# A minibinder for the F-93 winged-helix domain-containing protein

The binder covers a largely helical surface of the F-93 winged-helix domain-containing protein, where a strip of hydrophobic side chains runs between polar and charged residues. All structures and binding outcomes described here are computed, not measured.

Target sequence: MKSNFLTNHALVIRAIYLHQGCNVNEALKYSGLAPNTFYKVKVELVEDGFVEEKEIQEGKIKKKKLYLTNKGKDVAQGLLCLMDALEKAGEAITEA

Starting binder: MSEEEMKRLQQMHKDLVELHEGQKARILSFPASKSMEKELNEFEDSFEKKLKENRKLLEILEKKLEAELAAQNNQ

A model of the two together, with the target as the first chain:
């Protein structure tokens, strides 16, 4: 699926949904966004209650992990369900 | 293309339209900032555009099947 079909916020939500507990650099990579855009979107998603950042103690080091809230999971499930169904229908029609 | 395959494609499109209507209401019912609301509306517009494109392609396939059946009946 081309990234220009999904909005920047949807791309970040999808990245975290598929990789729950990823760190910030991983989410940036998975989103496919430029860093400045990603950080702006992440801040908005945290402020709006779609994403939460948790600090996890791993030995002596605290690592910041990203998770979707229940609100974020509901949005991600709806978007991904629609995108998957649209892709399958489009592929079936094109292959016919 | 068989009539069975055409019915499958038609049912897939119908299921997609119904899924969209159900998920659209769920997604748009959540409170969000104006920025997030704009993004969700843009997604909705793109999805509807894609649905219309898929419908047009399906109509082309429907016409091709009708022509094939007509040709078979004449042979």
């Amino acid at each position: 699926m081309k990234s220009n079909f999904l909005t920047n916020h949807a791309l970040v939500i999808r990245a975290i949904y598929l990789h729950q507990g990823c760190n910030v650099n991983e989410a940036l990579k998975y989103s496919g966004l430029a860093p400045n855009t990603f950080y702006k979107v992440k801040v908005e998603l945290v402020e709006d209650g779609f994403v939460e950042e948790k600090e996890i103690q791993e030995g002596k080091i605290k690592k910041k992990k990203l998770y979707l809230t229940n609100k974020g999971k509901d949005v991600a499930q709806g978007l991904l369900c629609l995108m998957d169904a649209l892709e399958k229908a489009g592929e079936a029609i094109t292959e016919a | 293309m068989s009539e069975e395959e055409m019915k499958r494609l038609q049912q897939m499109h119908k299921d997609l339209v119904e899924l969209h209507e159900g998920q659209k209401a769920r997604i748009l019912s959540f409170p969000a900032s104006k920025s997030m609301e704009k993004e969700l509306n843009e997604f909705e517009d793109s999805f509807e555009k894609k649905l219309k494109e898929n419908r047009k392609l399906l109509e082309i396939l429907e016409k091709k099947l009708e022509a094939e059946l007509a040709a078979q009946n004449n042979q």

The 75-residue binder lays two helices along target Leu79, Leu82, Leu86 and Ile93. Its connecting loop and the start of its second helix meet target His9, Phe50 and Asp74. Each step mutates the working design, the best variant so far, and is compared with it.

## Step 1: leucine 19 to phenylalanine

Binder leucine 19 is changed to phenylalanine, and predicted binding declines. Leu19, in the first helix, rests against target Cys81 and Leu82. The variant cannot be placed reliably on the target, so the cause is unclear.

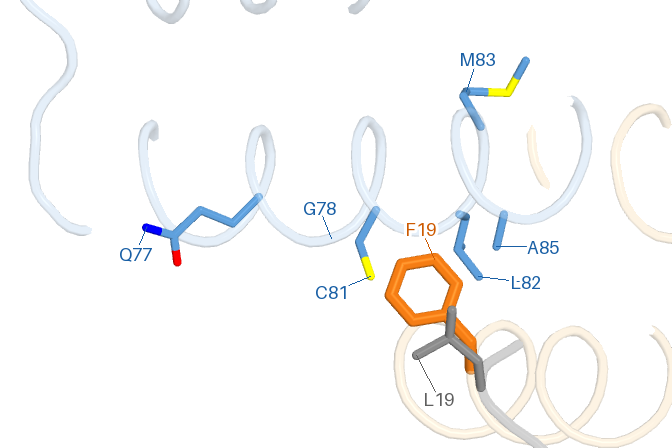
Leucine 19 (gray) to phenylalanine (orange), overlaid on the earlier pose beside target Cys81, Leu82 and Ala85 (blue). Only one of the repeated predictions is pictured each time, with dashes for its possible hydrogen bonds; the text counts only contacts that most of the models share.

## Step 2: glutamine 23 to arginine

Once glutamine 23 is mutated to arginine, the binder is expected to grip far more loosely. Gln23, in the first helix, lies against target Gly78 and Leu82. No dependable pose emerges, but a long, charged side chain plausibly suits this nonpolar patch poorly.

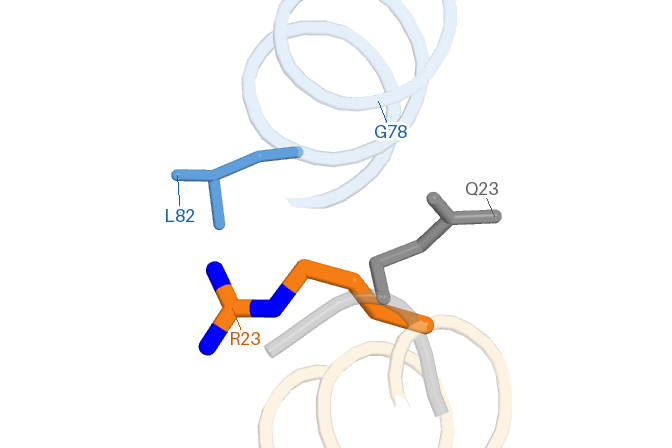
Glutamine 23 to arginine, with target Gly78 and Leu82.

## Step 3: proline 31 to asparagine, phenylalanine 47 to alanine

Mutating proline 31 to asparagine and phenylalanine 47 to alanine renders the modelled binder much less sticky. In the loop, the Pro31 backbone hydrogen-bonds to target Lys71, while Phe47 in the second helix covers target Leu82 and Leu86. The new pose is uncertain, and neither mutation can be blamed alone.

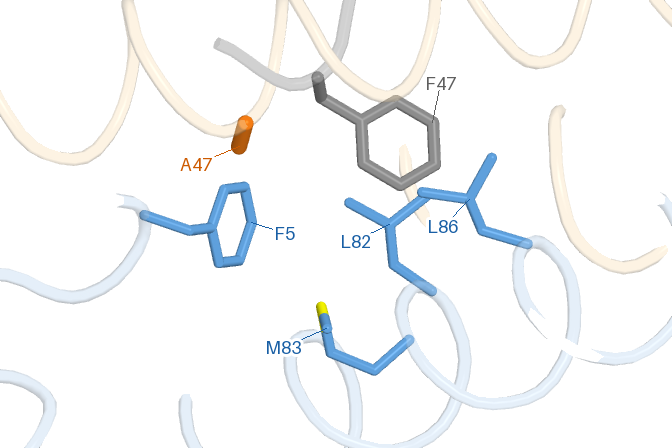
Phenylalanine 47 to alanine, with target Leu82 and Leu86.

## Step 4: leucine 19 to glutamate

Changing leucine 19 to glutamate brings a large decline in predicted binding. The complex is not modelled confidently, though burying a carboxylate against target Cys81 and Leu82 would probably be costly.

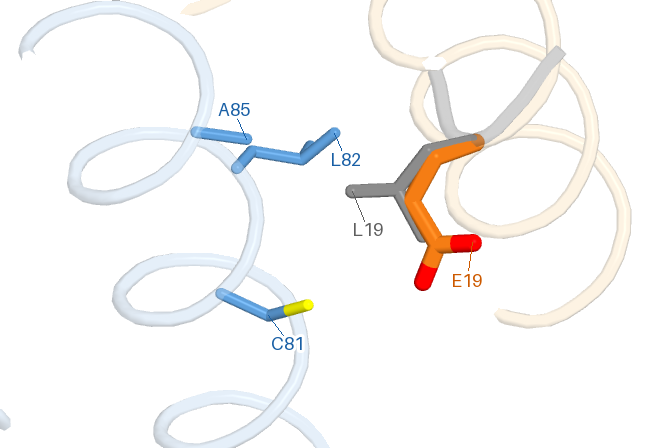
Leucine 19 to glutamate, overlaid on the earlier pose near target Cys81 and Leu82.

## Step 5: methionine 12 to tryptophan

With methionine 12 mutated to tryptophan, the computed grip is far looser. Flexible Met12, in the first helix, fits against target Ala89 and Ala92. A rigid indole may be too bulky here, although no reliable pose confirms this.

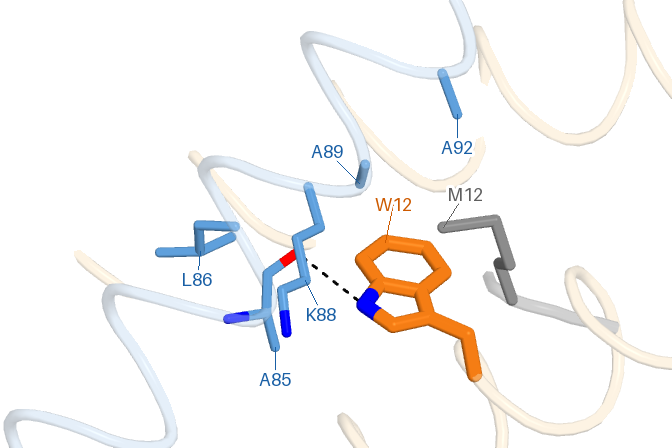
Methionine 12 to tryptophan, with target Ala89 and Ala92.

## Step 6: phenylalanine 30 to tyrosine

Mutating phenylalanine 30 to tyrosine makes the modelled binder stickier. This loop ring keeps its contacts with target Asp74 and Val75, now reaches target Lys71, and hydrogen-bonds to Asp74. The added hydroxyl likely supplies a polar partner without sacrificing packing. Tyr30 enters the working design.

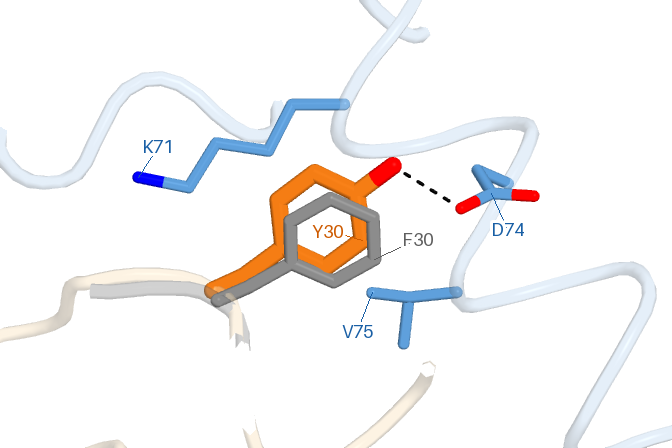
Phenylalanine 30 to tyrosine, with target Lys71, Asp74 and Val75.

## Step 7: alanine 32 to histidine

Changing alanine 32 to histidine leaves predicted binding about the same. Ala32, in the loop, touches target Phe50, whereas histidine finds no lasting partner, suggesting that this contact matters little. Alanine stays.

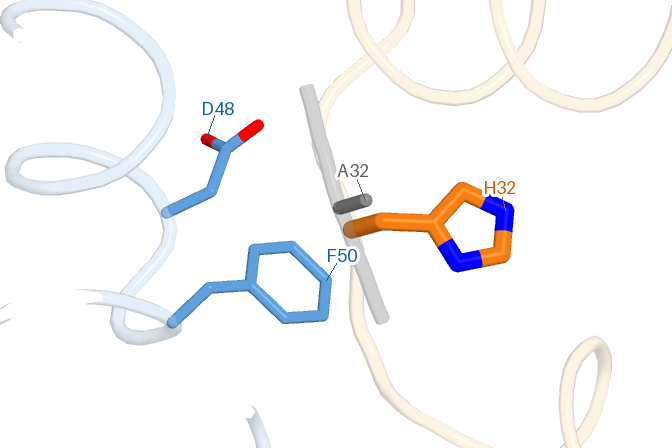
Alanine 32 to histidine, with target Asp48 and Phe50.

## Step 8: leucine 19 to isoleucine

Once leucine 19 is mutated to isoleucine, the expected grip loosens. Ile19 only grazes target Cys81, Leu82 and Ala85, perhaps because it branches nearer the backbone. New contacts from binder Gln23 to target Cys81 and binder Arg26 to target Gln77 do not compensate.

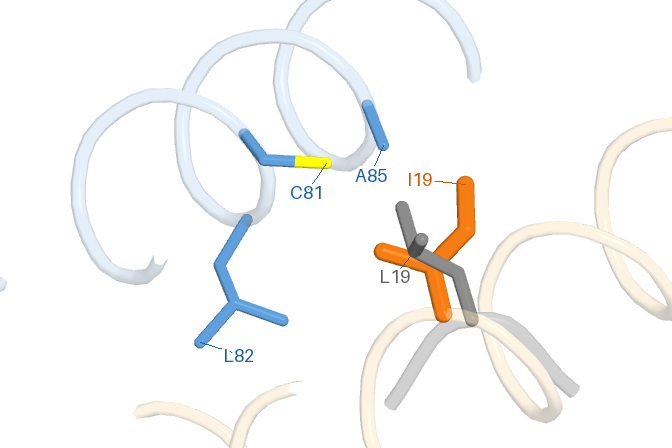
Leucine 19 to isoleucine, with target Cys81, Leu82 and Ala85.

## Step 9: methionine 36 to histidine

Mutating methionine 36 to histidine is predicted to make the binder much less sticky. Met36, early in the second helix, nestles among target His9, Leu45 and Phe50. The variant's placement is uncertain, but imidazole is probably too polar for this pocket.

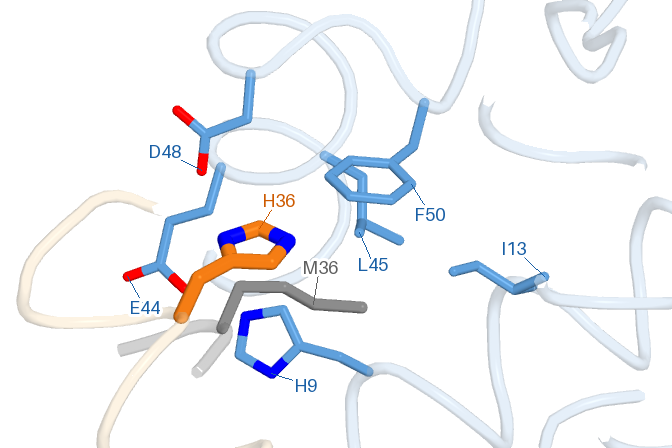
Methionine 36 to histidine, with target His9, Leu45 and Phe50.

## Step 10: methionine 36 to phenylalanine

Methionine 36 is changed to phenylalanine, and predicted binding improves greatly. Phe36 keeps methionine's partners and also reaches target Ile13, so a nonpolar ring seems to fill the pocket better. Nearby, binder Ser33 switches its hydrogen bond from target Asp48 to target Glu44, and binder Ser35 gains one to target His9. Phe36 is carried forward.

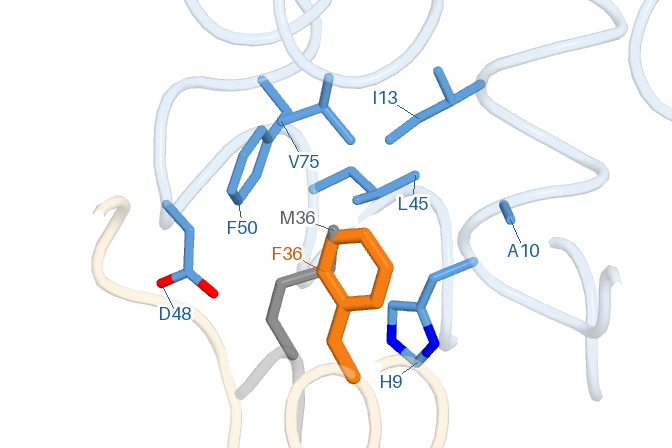
Methionine 36 to phenylalanine, with target His9, Ile13, Leu45 and Phe50.

## Step 11: tyrosine 30 to tryptophan, phenylalanine 47 to leucine

With tyrosine 30 mutated to tryptophan and phenylalanine 47 to leucine, the computed grip is much looser. Trp30 still hydrogen-bonds to target Asp74 but trades target Lys71 for Leu79, and Leu47 loses target Leu86. Binder Ile27 and Leu40 also shed contacts, suggesting disturbed packing that either mutation could cause.

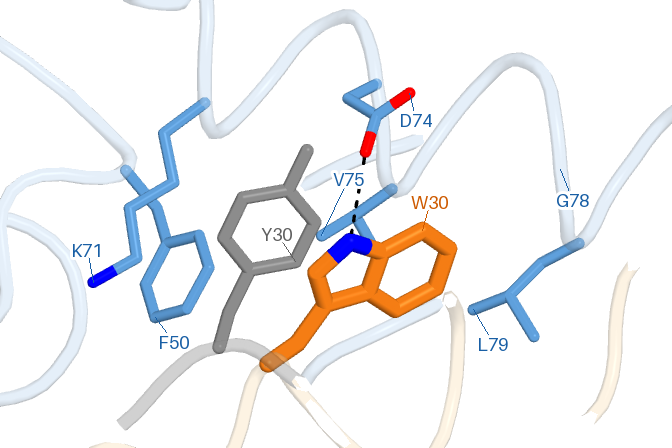
Tyrosine 30 to tryptophan, with target Lys71, Asp74 and Leu79.

## Step 12: glutamine 23 to phenylalanine, tyrosine 30 to glutamate

Mutating glutamine 23 to phenylalanine and tyrosine 30 to glutamate renders the modelled binder less sticky. Phe23 adds contacts with target Gly78 and Leu79, but Glu30 retains only target Lys71, and binder Arg26 loses its salt bridge to target Asp74. Replacing a ring with an acid near that aspartate may outweigh the added packing.

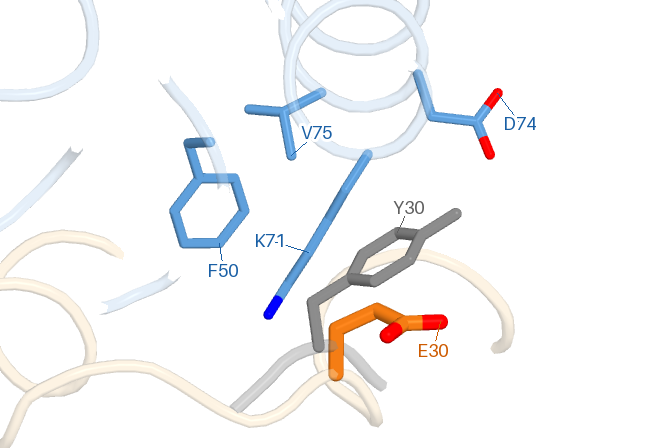
Tyrosine 30 to glutamate, with target Phe50, Lys71 and Asp74.

## Step 13: isoleucine 27 to methionine, glutamate 39 to phenylalanine

Changing isoleucine 27 to methionine and glutamate 39 to phenylalanine sharply lowers predicted binding. In the first helix, Met27 loses target Gly78. In the second, Phe39 gains hydrophobic neighbours but forfeits glutamate's hydrogen bonds to target Thr7 and His9. Those bonds may matter, though the two effects cannot be separated.

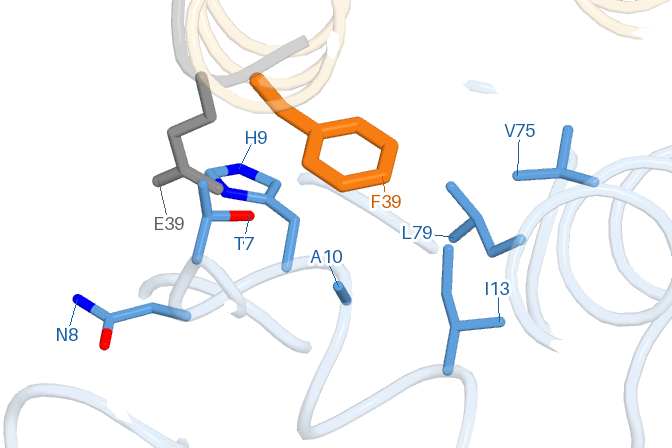
Glutamate 39 to phenylalanine, with target Thr7, Asn8 and His9.

## Step 14: glutamate 44 to phenylalanine, serine 46 to glutamate

Once binder glutamate 44 is mutated to phenylalanine and serine 46 to glutamate, the expected grip tightens. Both lie in the second helix. Position 44, previously without a stable partner, now covers target Leu79 and Leu82, while position 46 stays against target Phe5. Added hydrophobic burial is a plausible cause, but the gain belongs to the pair, and both join the working design.

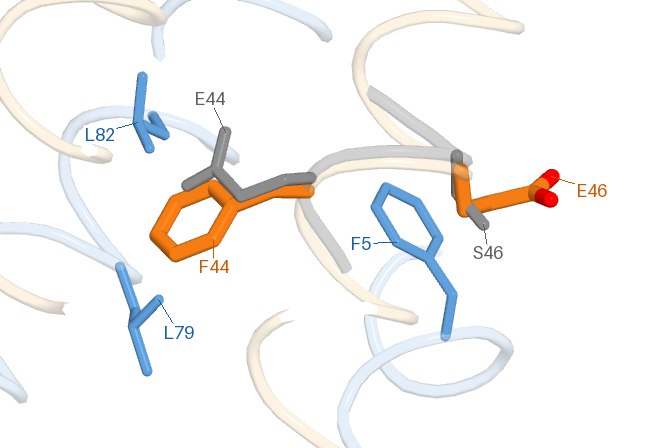
Glutamate 44 to phenylalanine and serine 46 to glutamate, with target Phe5, Leu79 and Leu82.

## Step 15: leucine 19 to phenylalanine, arginine 26 to serine

Mutating leucine 19 to phenylalanine and arginine 26 to serine leaves the modelled binder about as sticky. Phe19 adds target Cys81 to its Leu82 contact, while Ser26, further along the first helix, gives up the salt bridge to target Asp74. The effects may cancel, or this design may tolerate Phe19 better than the starting one. Neither is kept.

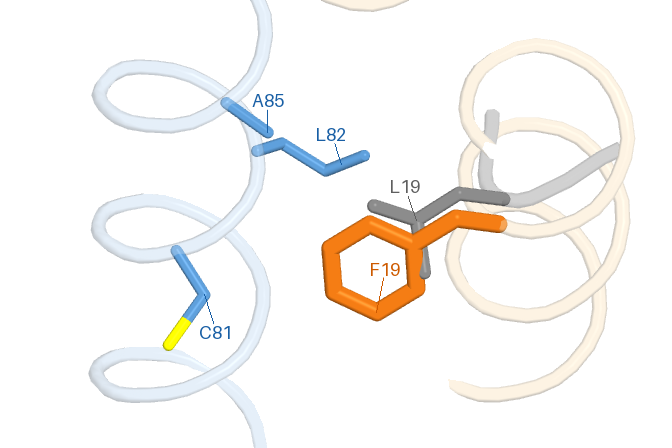
Leucine 19 to phenylalanine, with target Cys81, Leu82 and Ala85.

## Step 16: arginine 8 to isoleucine

Arginine 8 is changed to isoleucine, with essentially no change in predicted binding. Arg8, early in the first helix, merely brushes target Ala92, and isoleucine makes no persistent contact. The position appears peripheral, and arginine remains.

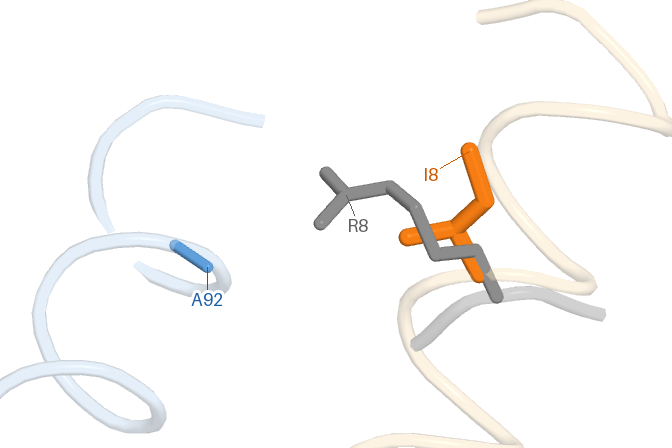
Arginine 8 to isoleucine, with target Ala92.

## Step 17: phenylalanine 47 to alanine

With phenylalanine 47 mutated to alanine, the binder is expected to grip about as tightly. Ala47 keeps target Phe5 but loses Leu82 and Leu86, so the contacts do not readily explain this tolerance. Binder Phe44, absent in steps 3 and 11, may cushion the loss. Phe47 is retained.

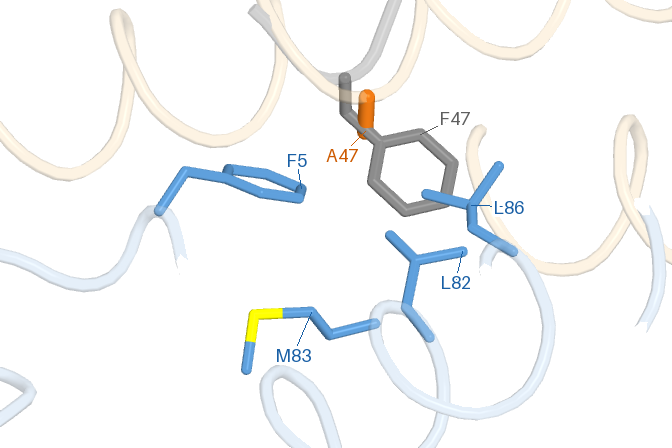
Phenylalanine 47 to alanine, with target Phe5, Leu82 and Leu86.

## Step 18: isoleucine 27 to tryptophan

Mutating isoleucine 27 to tryptophan makes the modelled binder far less sticky. Both side chains touch target Val75, Gly78 and Leu79, but with tryptophan, binder Leu40 and Phe44 lose their hold on Leu79. The indole probably crowds them out.

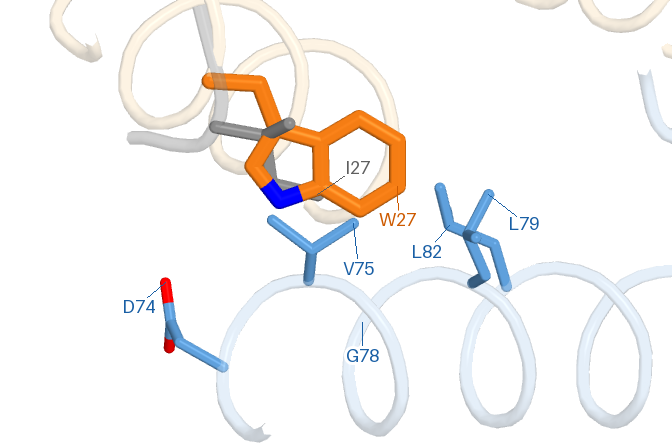
Isoleucine 27 to tryptophan, with target Val75, Gly78 and Leu79.

## Step 19: phenylalanine 43 to glutamine

Changing phenylalanine 43 to glutamine lowers predicted binding. Phe43, in the second helix, spans target Phe5, Leu6, Leu79 and Met83. Glutamine keeps only Phe5 and Leu6, and its amide likely suits this oily site poorly.

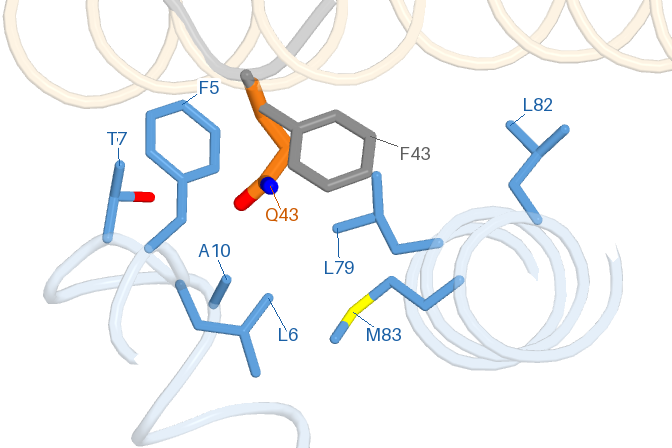
Phenylalanine 43 to glutamine, with target Phe5, Leu6, Leu79 and Met83.

## What the target wants

The best design, from step 14, carries Tyr30, Phe36, Phe44 and Glu46. Its interface is modelled confidently, and its predicted binding is far better than the starting binder's.

Final binder: MSEEEMKRLQQMHKDLVELHEGQKARILSYPASKSFEKELNEFFDEFEKKLKENRKLLEILEKKLEAELAAQNNQ

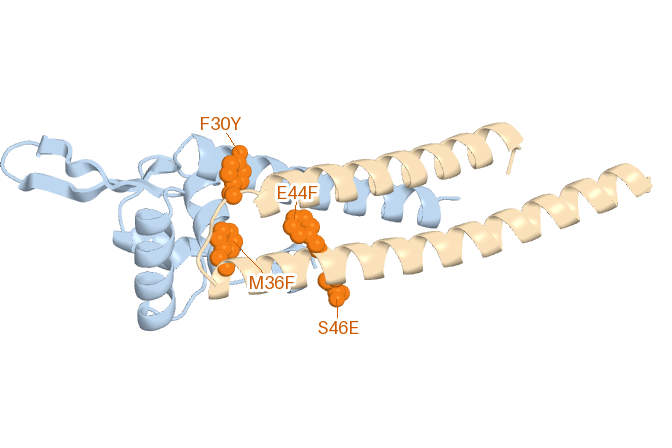
The final complex, with the target pale blue, the binder pale orange and side chains differing from the start as orange spheres.

The predictions favor a well-fitted hydrophobic core on the binder: phenylalanine at 36 for the pocket by target Ile13 and Phe50, phenylalanine at 43, leucine at 19, isoleucine at 27 and methionine at 12. Phe44, over target Leu79 and Leu82, is favored together with Glu46.

At the polar rim, they favor binder Tyr30, which both packs and hydrogen-bonds to target Asp74, and probably binder Glu39 facing target Thr7 and His9. Binder positions 8 and 32 tolerate the changes tried, as does 47 in the final design. The predictions disfavor tryptophan at 12 or 27, glutamate at 19, arginine at 23, and polar side chains at 36 or 43.